Designing a minibinder for a Phycisphaerae protein tyrosine phosphatase

Target, a protein tyrosine phosphatase from Phycisphaerae: MAKTSVLFVCMGNICRSPAAESFFRKEVELAGLSTSFDIDSAGTGGWHKGAPPDSRMQEAAEKQGLYISGSARQVCKADFDHFDWIFCMDDDNYANLMSMGANPKSTFKLLPFTGHDSIEDVPDPYYGGEEGFNFVVRLIHEASKKLLNKLT

Starting binder, the first parent sequence: ESFEGPNAKVRIMSKRKNGLPKLNIFMDLFGRLGFISVKGISEEDKEEFLRDLKKIIDDYAENKLSEEEFKRKLEELKEKFKDKAKISIYHD

Structure prediction before any mutation:
Amino acid sequence: MAKTSVLFVCMGNICRSPAAESFFRKEVELAGLSTSFDIDSAGTGGWHKGAPPDSRMQEAAEKQGLYISGSARQVCKADFDHFDWIFCMDDDNYANLMSMGANPKSTFKLLPFTGHDSIEDVPDPYYGGEEGFNFVVRLIHEASKKLLNKLT
Amino acid sequence: ESFEGPNAKVRIMSKRKNGLPKLNIFMDLFGRLGFISVKGISEEDKEEFLRDLKKIIDDYAENKLSEEEFKRKLEELKEKFKDKAKISIYHD
Repeated sequence: MAKTSVLFVCMGNICRSPAAESFFRKEVELAGLSTSFDIDSAGTGGWHKGAPPDSRMQEAAEKQGLYISGSARQVCKADFDHFDWIFCMDDDNYANLMSMGANPKSTFKLLPFTGHDSIEDVPDPYYGGEEGFNFVVRLIHEASKKLLNKLT
Repeated sequence: ESFEGPNAKVRIMSKRKNGLPKLNIFMDLFGRLGFISVKGISEEDKEEFLRDLKKIIDDYAENKLSEEEFKRKLEELKEKFKDKAKISIYHD
């Protein structure tokens, strides 16, 4: 059975992209579609290889009844052949993916793709304090719900 | 960089892109989340924008503005700077 393969990409793969992966996976599970999707995340940088999600991002997610899992890895060229859809968080992610050879016909910024009119980038929460992590968790969760509707 | 009052926490992240300031402003006002992005603003206009924003937030946090008046003042601030920066506003 053919699966729809989805990759979420940010810079470090410890905050935004593991959240998007985890939240989208949960929406897919709640919809009864787990066997229809292959879901992963990666970073444009490799600094955090093997690291779990950032604990501050985890804490913000848990306060909103959400959970983030993952082990950080860097995006590679094989990902561009494997994944039907690549969703990145901001313009810098997109530029890096293009420079690495990602296909522009299958690579999108998450927020514009999911119809968010007032905000085009998921901001990097790393230095944004509790307010930043809380905002970004909520934003990605809203996008993950809309994304499932767009891909089904 | 932050504003903080009894009912407000505001965190301002500033960096430079293409030689101009870029601001990401995260807000928690009475427990409601907000975000403002400012791109392509000059240093002089940035200083004025932040002063005007601070006054709006302080007035709201001190219950001098209704929620409707607060949202209206944010849109007026965005309009004031429309030719000087790309501004995006998100709030509950």

All structures and binding outcomes here are computed predictions, not measurements.

1. Do K9S, N24S and F35I make the binder stick better to the target? Prediction: No, binding is much worse. In the parent sequence, Lys9 rests against target Glu131, Asn24 grazes target Pro123, and Phe35 covers target Ile119, Pro123 and Phe135. The variant has no reliable pose. Shrinking Phe35 may uncover that hydrophobic patch, though any of the mutations could be responsible.

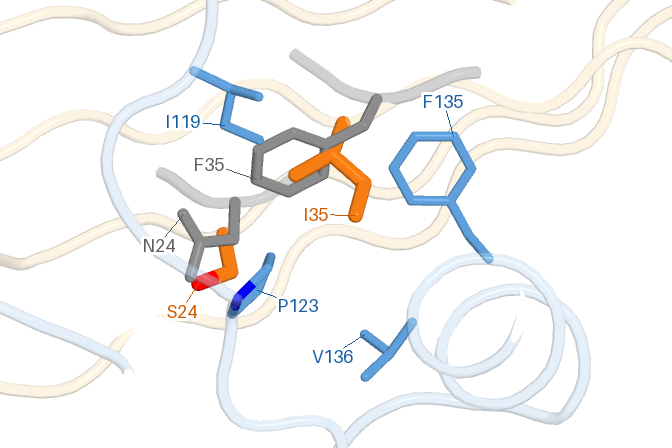
F35I and N24S near target Ile119, Pro123 and Phe135, with old side chains gray, new ones orange and target residues blue. Here and below, any dashes link polar atoms that lie close in one sampled model; only those that persist from model to model count as bonds in the text.

2. What does F35R do to affinity? Prediction: It lowers it sharply. The model cannot place this variant with confidence. Arginine replaces a binder ring with a flexible, charged chain, probably a poor match for the same three nonpolar target residues.

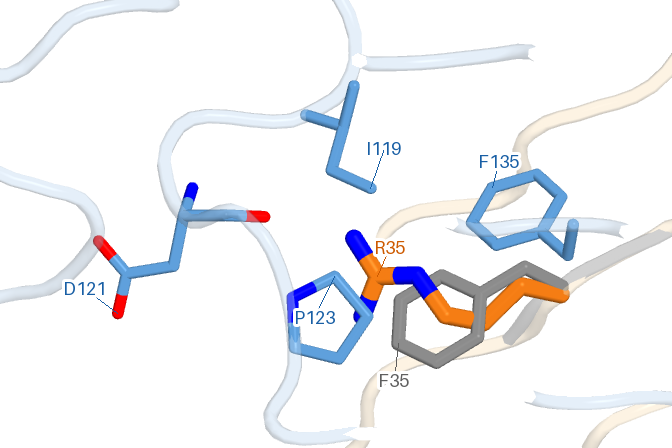
F35R, laid onto the parent's pose, with target Ile119, Pro123 and Phe135.

3. Would the K9I, F26W, I89L variant bind less well than the parent sequence? Prediction: Yes, less well. Binder Phe26 nestles among target Pro123, Gly128, Glu131, Gly132 and Phe135, while Ile89 only brushes target Ser118. Tryptophan may crowd that site, and K9I removes a positive charge beside target Glu131, but no dependable pose shows which matters.

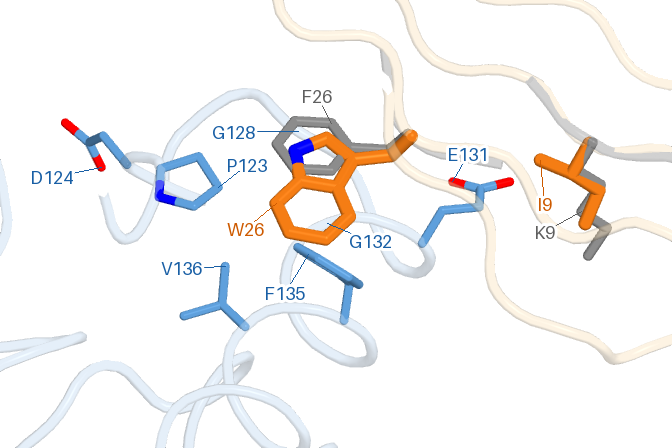
F26W and K9I, laid onto the parent's pose, with target Pro123, Gly128, Glu131 and Phe135.

4. Do K9Y, D28N and L33Y improve binding? Prediction: No, they worsen it. Binder Tyr9 gains a hydrogen bond to the target's Gly128 backbone, and Asn28 and Tyr33 each gain one to target Glu131. Tyr33 keeps leucine's packing on target Asn134, Phe135 and Arg138. However, binder Phe26 loses touch with target Glu131, and binder Tyr90 loses its bond to target Glu142. New hydrogen bonds need not bring a net gain.

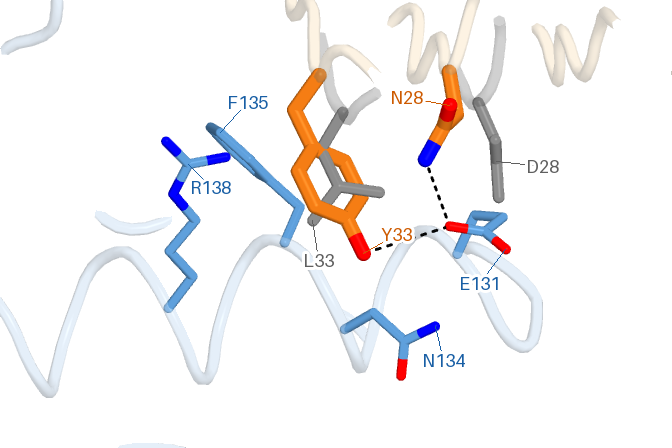
L33Y and D28N with target Glu131, Asn134, Phe135 and Arg138.

5. How does D28P affect affinity? Prediction: It falls steeply. Binder Asp28 makes only glancing contact with target Glu131, yet the variant has no trustworthy pose. Proline lacks a backbone NH and restricts the chain, so it may distort strand 3, which also carries Phe26.

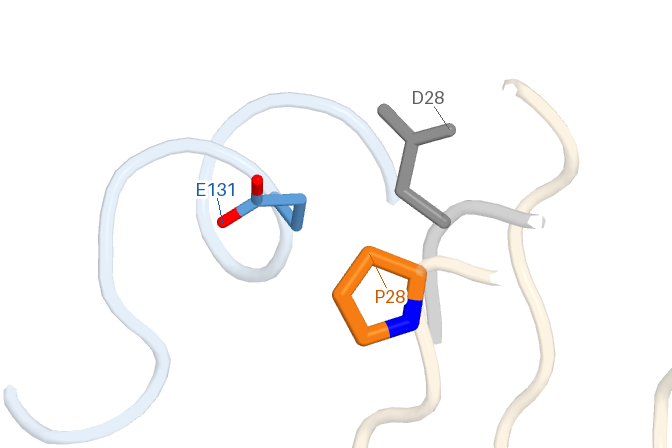
D28P with target Glu131.

6. Would the Y90P variant bind less well? Prediction: Yes, far less well. Binder Tyr90, on strand 5, leans on target Phe135 and hydrogen-bonds to target Glu142. With proline, the pose becomes uncertain, plausibly because those contacts go and the strand is disturbed.

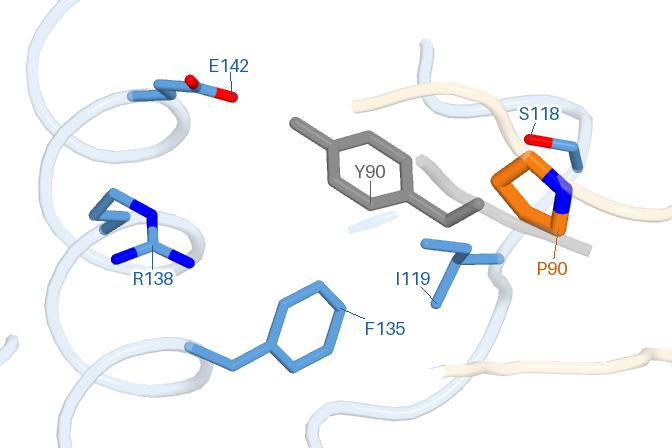
Y90P with target Phe135, Arg138 and Glu142.

7. Does Y90Q make the binder stick better? Prediction: Yes, binding improves. Glutamine gives up the bond to target Glu142 but stays against Phe135 and hydrogen-bonds to target His116 and Ser118. Its amide, both donor and acceptor, seems well suited to this loop. Binder Ser88 also settles against target Ile119, and binder Arg11 against Glu131. This variant becomes the parent sequence.

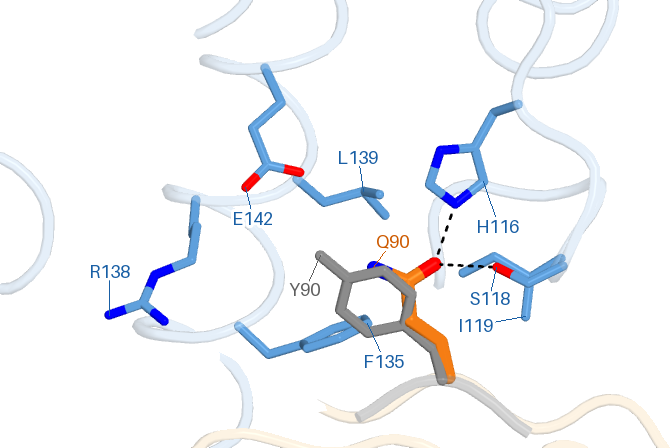
Y90Q with target His116, Ser118, Phe135 and Glu142.

8. What do K15R, G34F and F35M do to affinity? Prediction: They lower it greatly. Binder Lys15 and Gly34 only skim target Tyr127 and Phe135, respectively, and the variant finds no clear pose. Methionine is hydrophobic but lacks Phe35's flat ring, which may matter, as may the added bulk at 34.

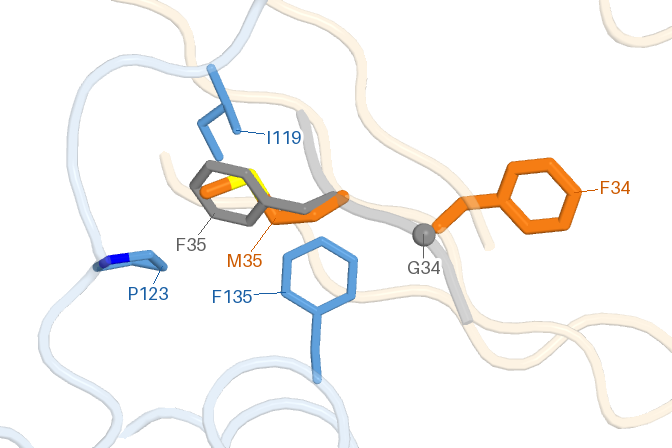
F35M and G34F with target Ile119, Pro123 and Phe135.

9. Would the K9R variant bind less well? Prediction: No, about as well. In the current parent sequence, Lys9 forms a salt bridge with target Glu130, and arginine preserves it. Either positive side chain appears to serve. The mutation is not kept.

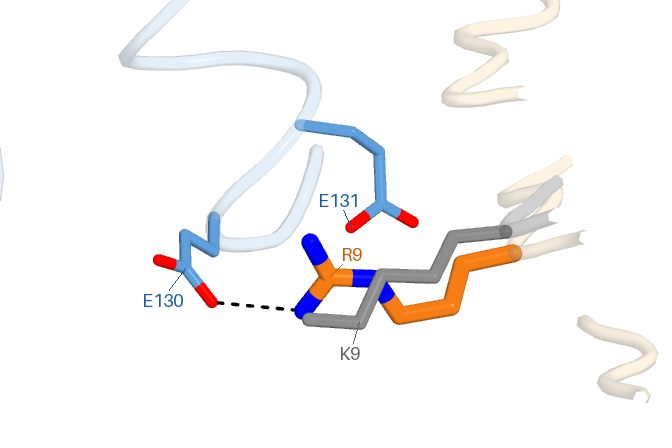
K9R with target Glu130 and Glu131.

10. Does K86Y strengthen binding? Prediction: No, it weakens it. Binder Lys86, on strand 5, forms a salt bridge with target Glu120, which neutral tyrosine hardly reaches. The lost charge pair is the likely cost.

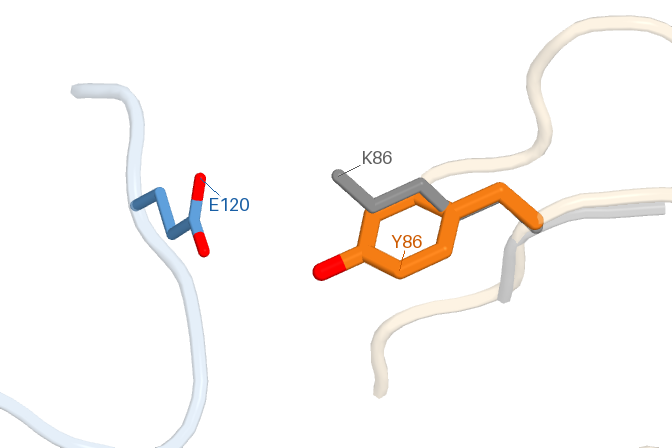
K86Y with target Glu120.

11. What happens to affinity with N24R, F35P and K39F? Prediction: It drops sharply. No convincing pose emerges, and each mutation is suspect. The binder gains a long side chain near target Pro123, trades the Phe35 ring for a proline within strand 4, and loses the lysine that pairs with target Asp121.

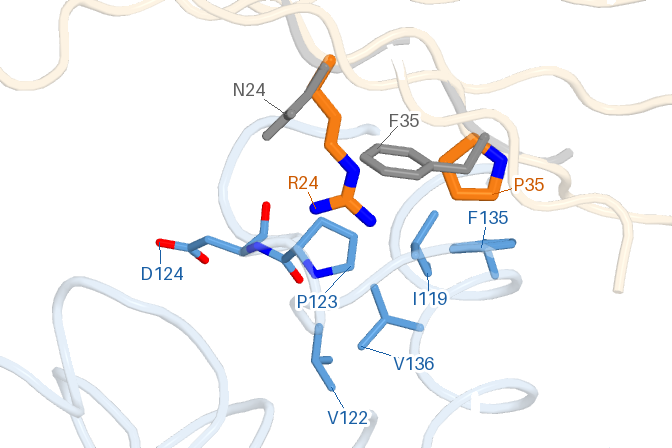
N24R and F35P, laid onto the parent's pose, with target Ile119, Pro123, Asp124 and Phe135.

12. Would the N24K variant bind less well? Prediction: Yes, much less well. Binder Asn24 has only marginal contact with target Pro123, yet lysine leaves the pose unresolved. The contacts do not explain so large an effect.

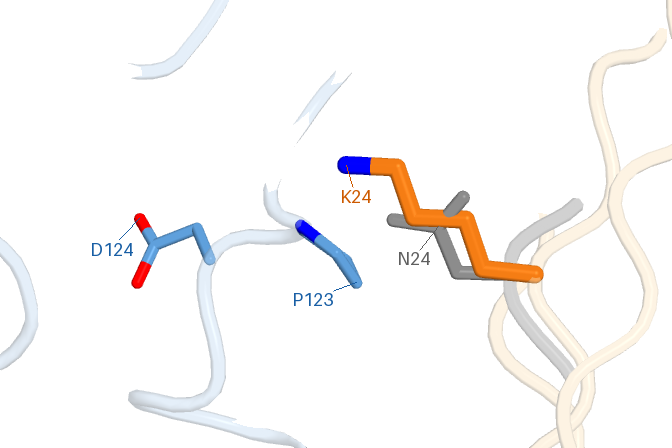
N24K with target Pro123 and Asp124.

13. Do K15L, N24L, F26W and I89H help the binder stick? Prediction: No, binding is far worse. Of the binder residues replaced, only Phe26 is closely packed against the target. The variant cannot be placed reliably. Tryptophan at 26 again accompanies a loss, but neither occurrence isolates it.

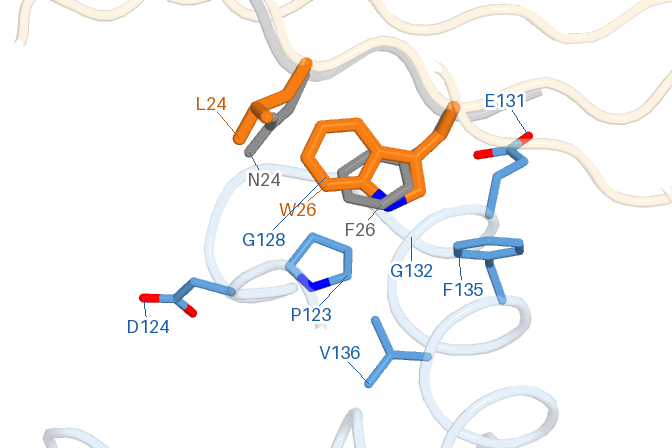
F26W and N24L with target Pro123, Gly128, Glu131 and Phe135.

14. What do R11S, R32K and S88A do to affinity? Prediction: They raise it. Binder Arg11 lies against target Gly128 and forms a salt bridge with Glu131. Serine instead hydrogen-bonds to the target's Gly129 backbone and, through both its side chain and backbone, to Glu131. A small polar residue may fit this glycine-rich turn better, although the mutations share the credit. Binder position 32 has no lasting target contact either way, and Ala88 loosens against target Ile119. All three carry forward.

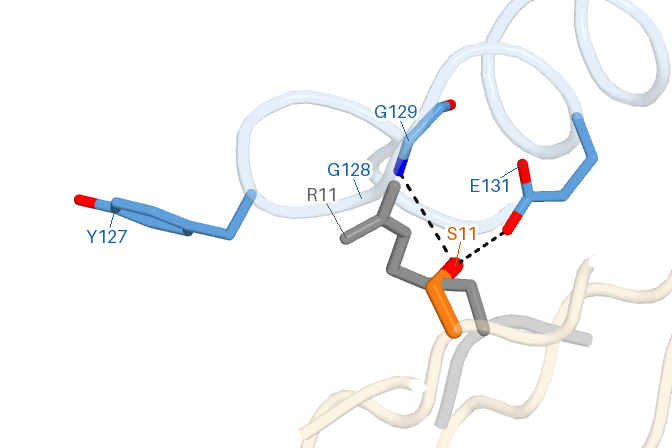
R11S with target Tyr127, Gly128, Gly129 and Glu131.

15. Would the K9R, M13I, N24D, D92Q variant bind less well? Prediction: No, it would bind better. Binder Arg9 keeps the bridge to target Glu130 and also lies against Glu131. Binder Ile13 extends methionine's packing on target Tyr127 to Gly128, while Asp24 remains peripheral. Binder Gln92 trades a salt bridge with target Arg138 for packing on Arg138 and Phe135, plus a hydrogen bond to the Phe135 backbone. Closer packing may explain the gain, and all four mutations are kept.

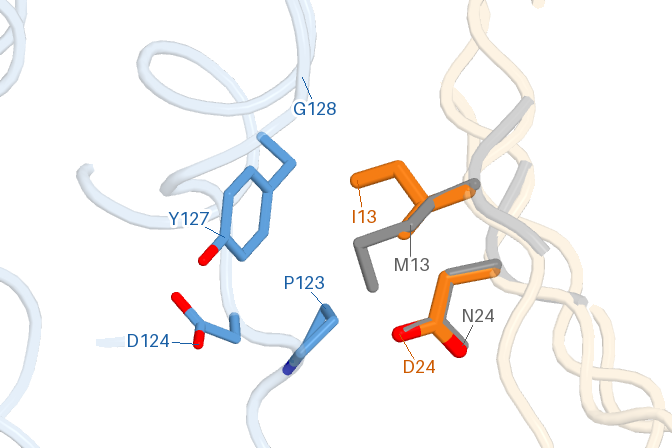
M13I and N24D with target Pro123, Asp124, Tyr127 and Gly128.

16. Do F35Q, A88I and Q90I improve binding? Prediction: No, they make it much worse. The variant has no credible pose. The binder now offers a polar amide to the hydrophobic patch, extra bulk beside target Ile119, and no side-chain hydrogen bond from 90 to target Ser118. Any of these could contribute.

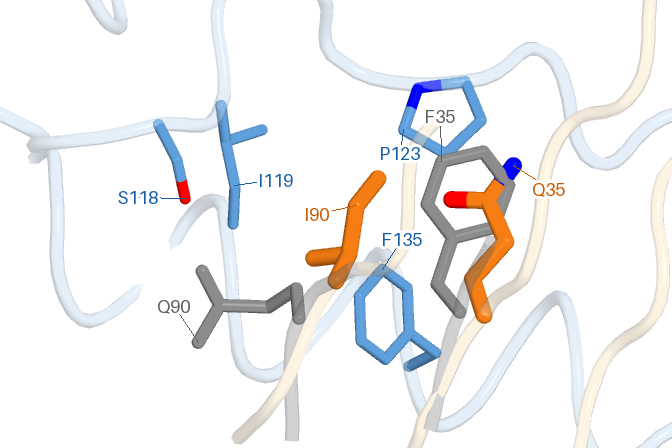
Q90I and F35Q with target Ser118, Ile119, Pro123 and Phe135.

17. How do K15R, K86L and A88K affect affinity? Prediction: They lower it. Binder position 15 has no persistent target contact before or after. Leu86 forfeits the salt bridge with target Glu120, echoing K86Y, and Lys88 fails to replace it while losing alanine's packing on target Ile119. Binder Gln92 also loses its bond to the target's Phe135 backbone.

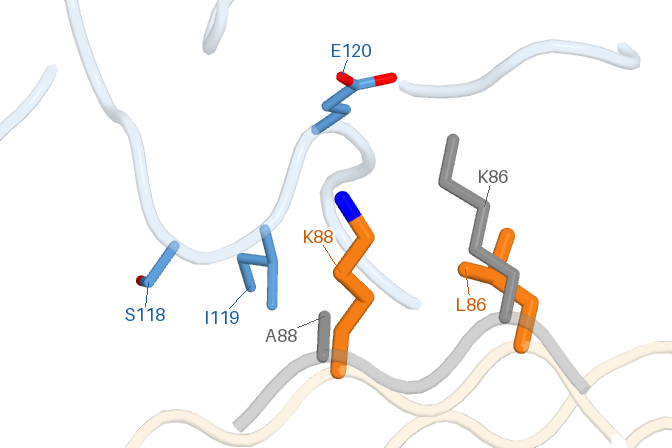
A88K and K86L with target Ser118, Ile119 and Glu120.

18. Would the K17R, G34I, F35Y variant bind less well? Prediction: No, it would bind better. Binder Arg17 preserves the salt bridge with target Asp92, Ile34 makes no sustained target contact, and Tyr35 keeps an aromatic ring on target Ile119, Pro123 and Phe135. Binder Arg9 gains a second salt bridge, to target Glu131, which may help. No single mutation can be credited, and all three are kept.

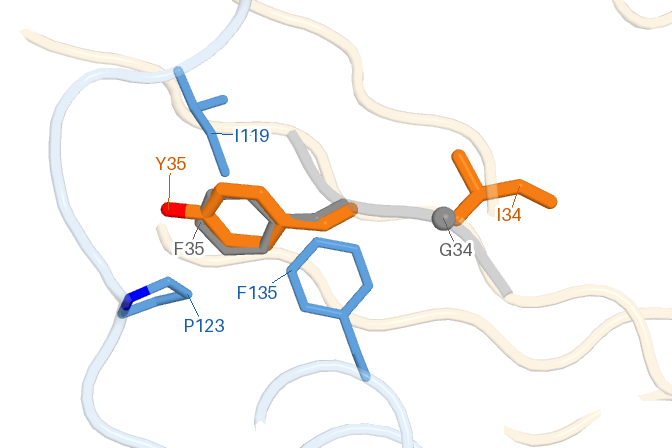
F35Y and G34I with target Ile119, Pro123 and Phe135.

This last variant is the best overall, with a confidently modelled interface and far better predicted binding than the starting design.

Final binder: ESFEGPNARVSIISKRRNGLPKLDIFMDLFGKLIYISVKGISEEDKEEFLRDLKKIIDDYAENKLSEEEFKRKLEELKEKFKDKAKIAIQHQ

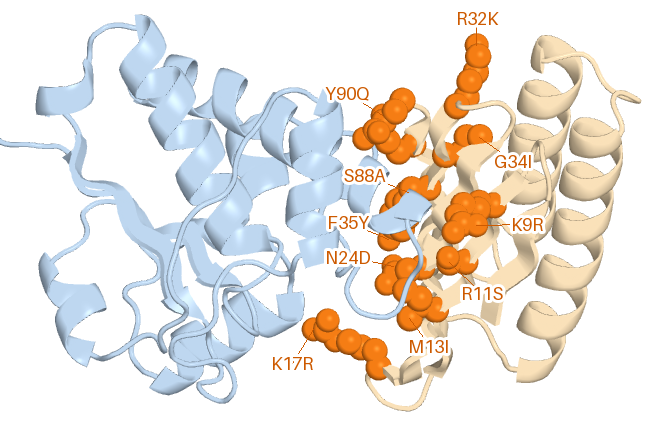
The final complex, with the target pale blue, the binder pale orange and side chains that differ from the start as orange spheres.

For this target, the predictions favor a hydrophobic center built from binder Phe26, Leu33 and an aromatic residue at 35, together covering target Ile119, Pro123 and Phe135. Every non-aromatic replacement at 35 accompanies a large predicted loss, though only arginine is tested alone.

Around that center, they favor positive binder side chains at 9, 17, 39 and 86, facing target Glu130 and Glu131, Asp92, Asp121 and Glu120, respectively. Glutamine suits binder position 90, beside target His116 and Ser118. Binder Ser11 and Ile13 along the target's Tyr127 to Glu131 stretch, and Gln92 against target Phe135 and Arg138, are supported only in combination with other mutations.

The predictions argue against proline in the binder's strands, lysine at 24, removing the charge at 86 and, less certainly, tryptophan at 26. At binder position 24, asparagine and aspartate are the only residues seen in favored designs.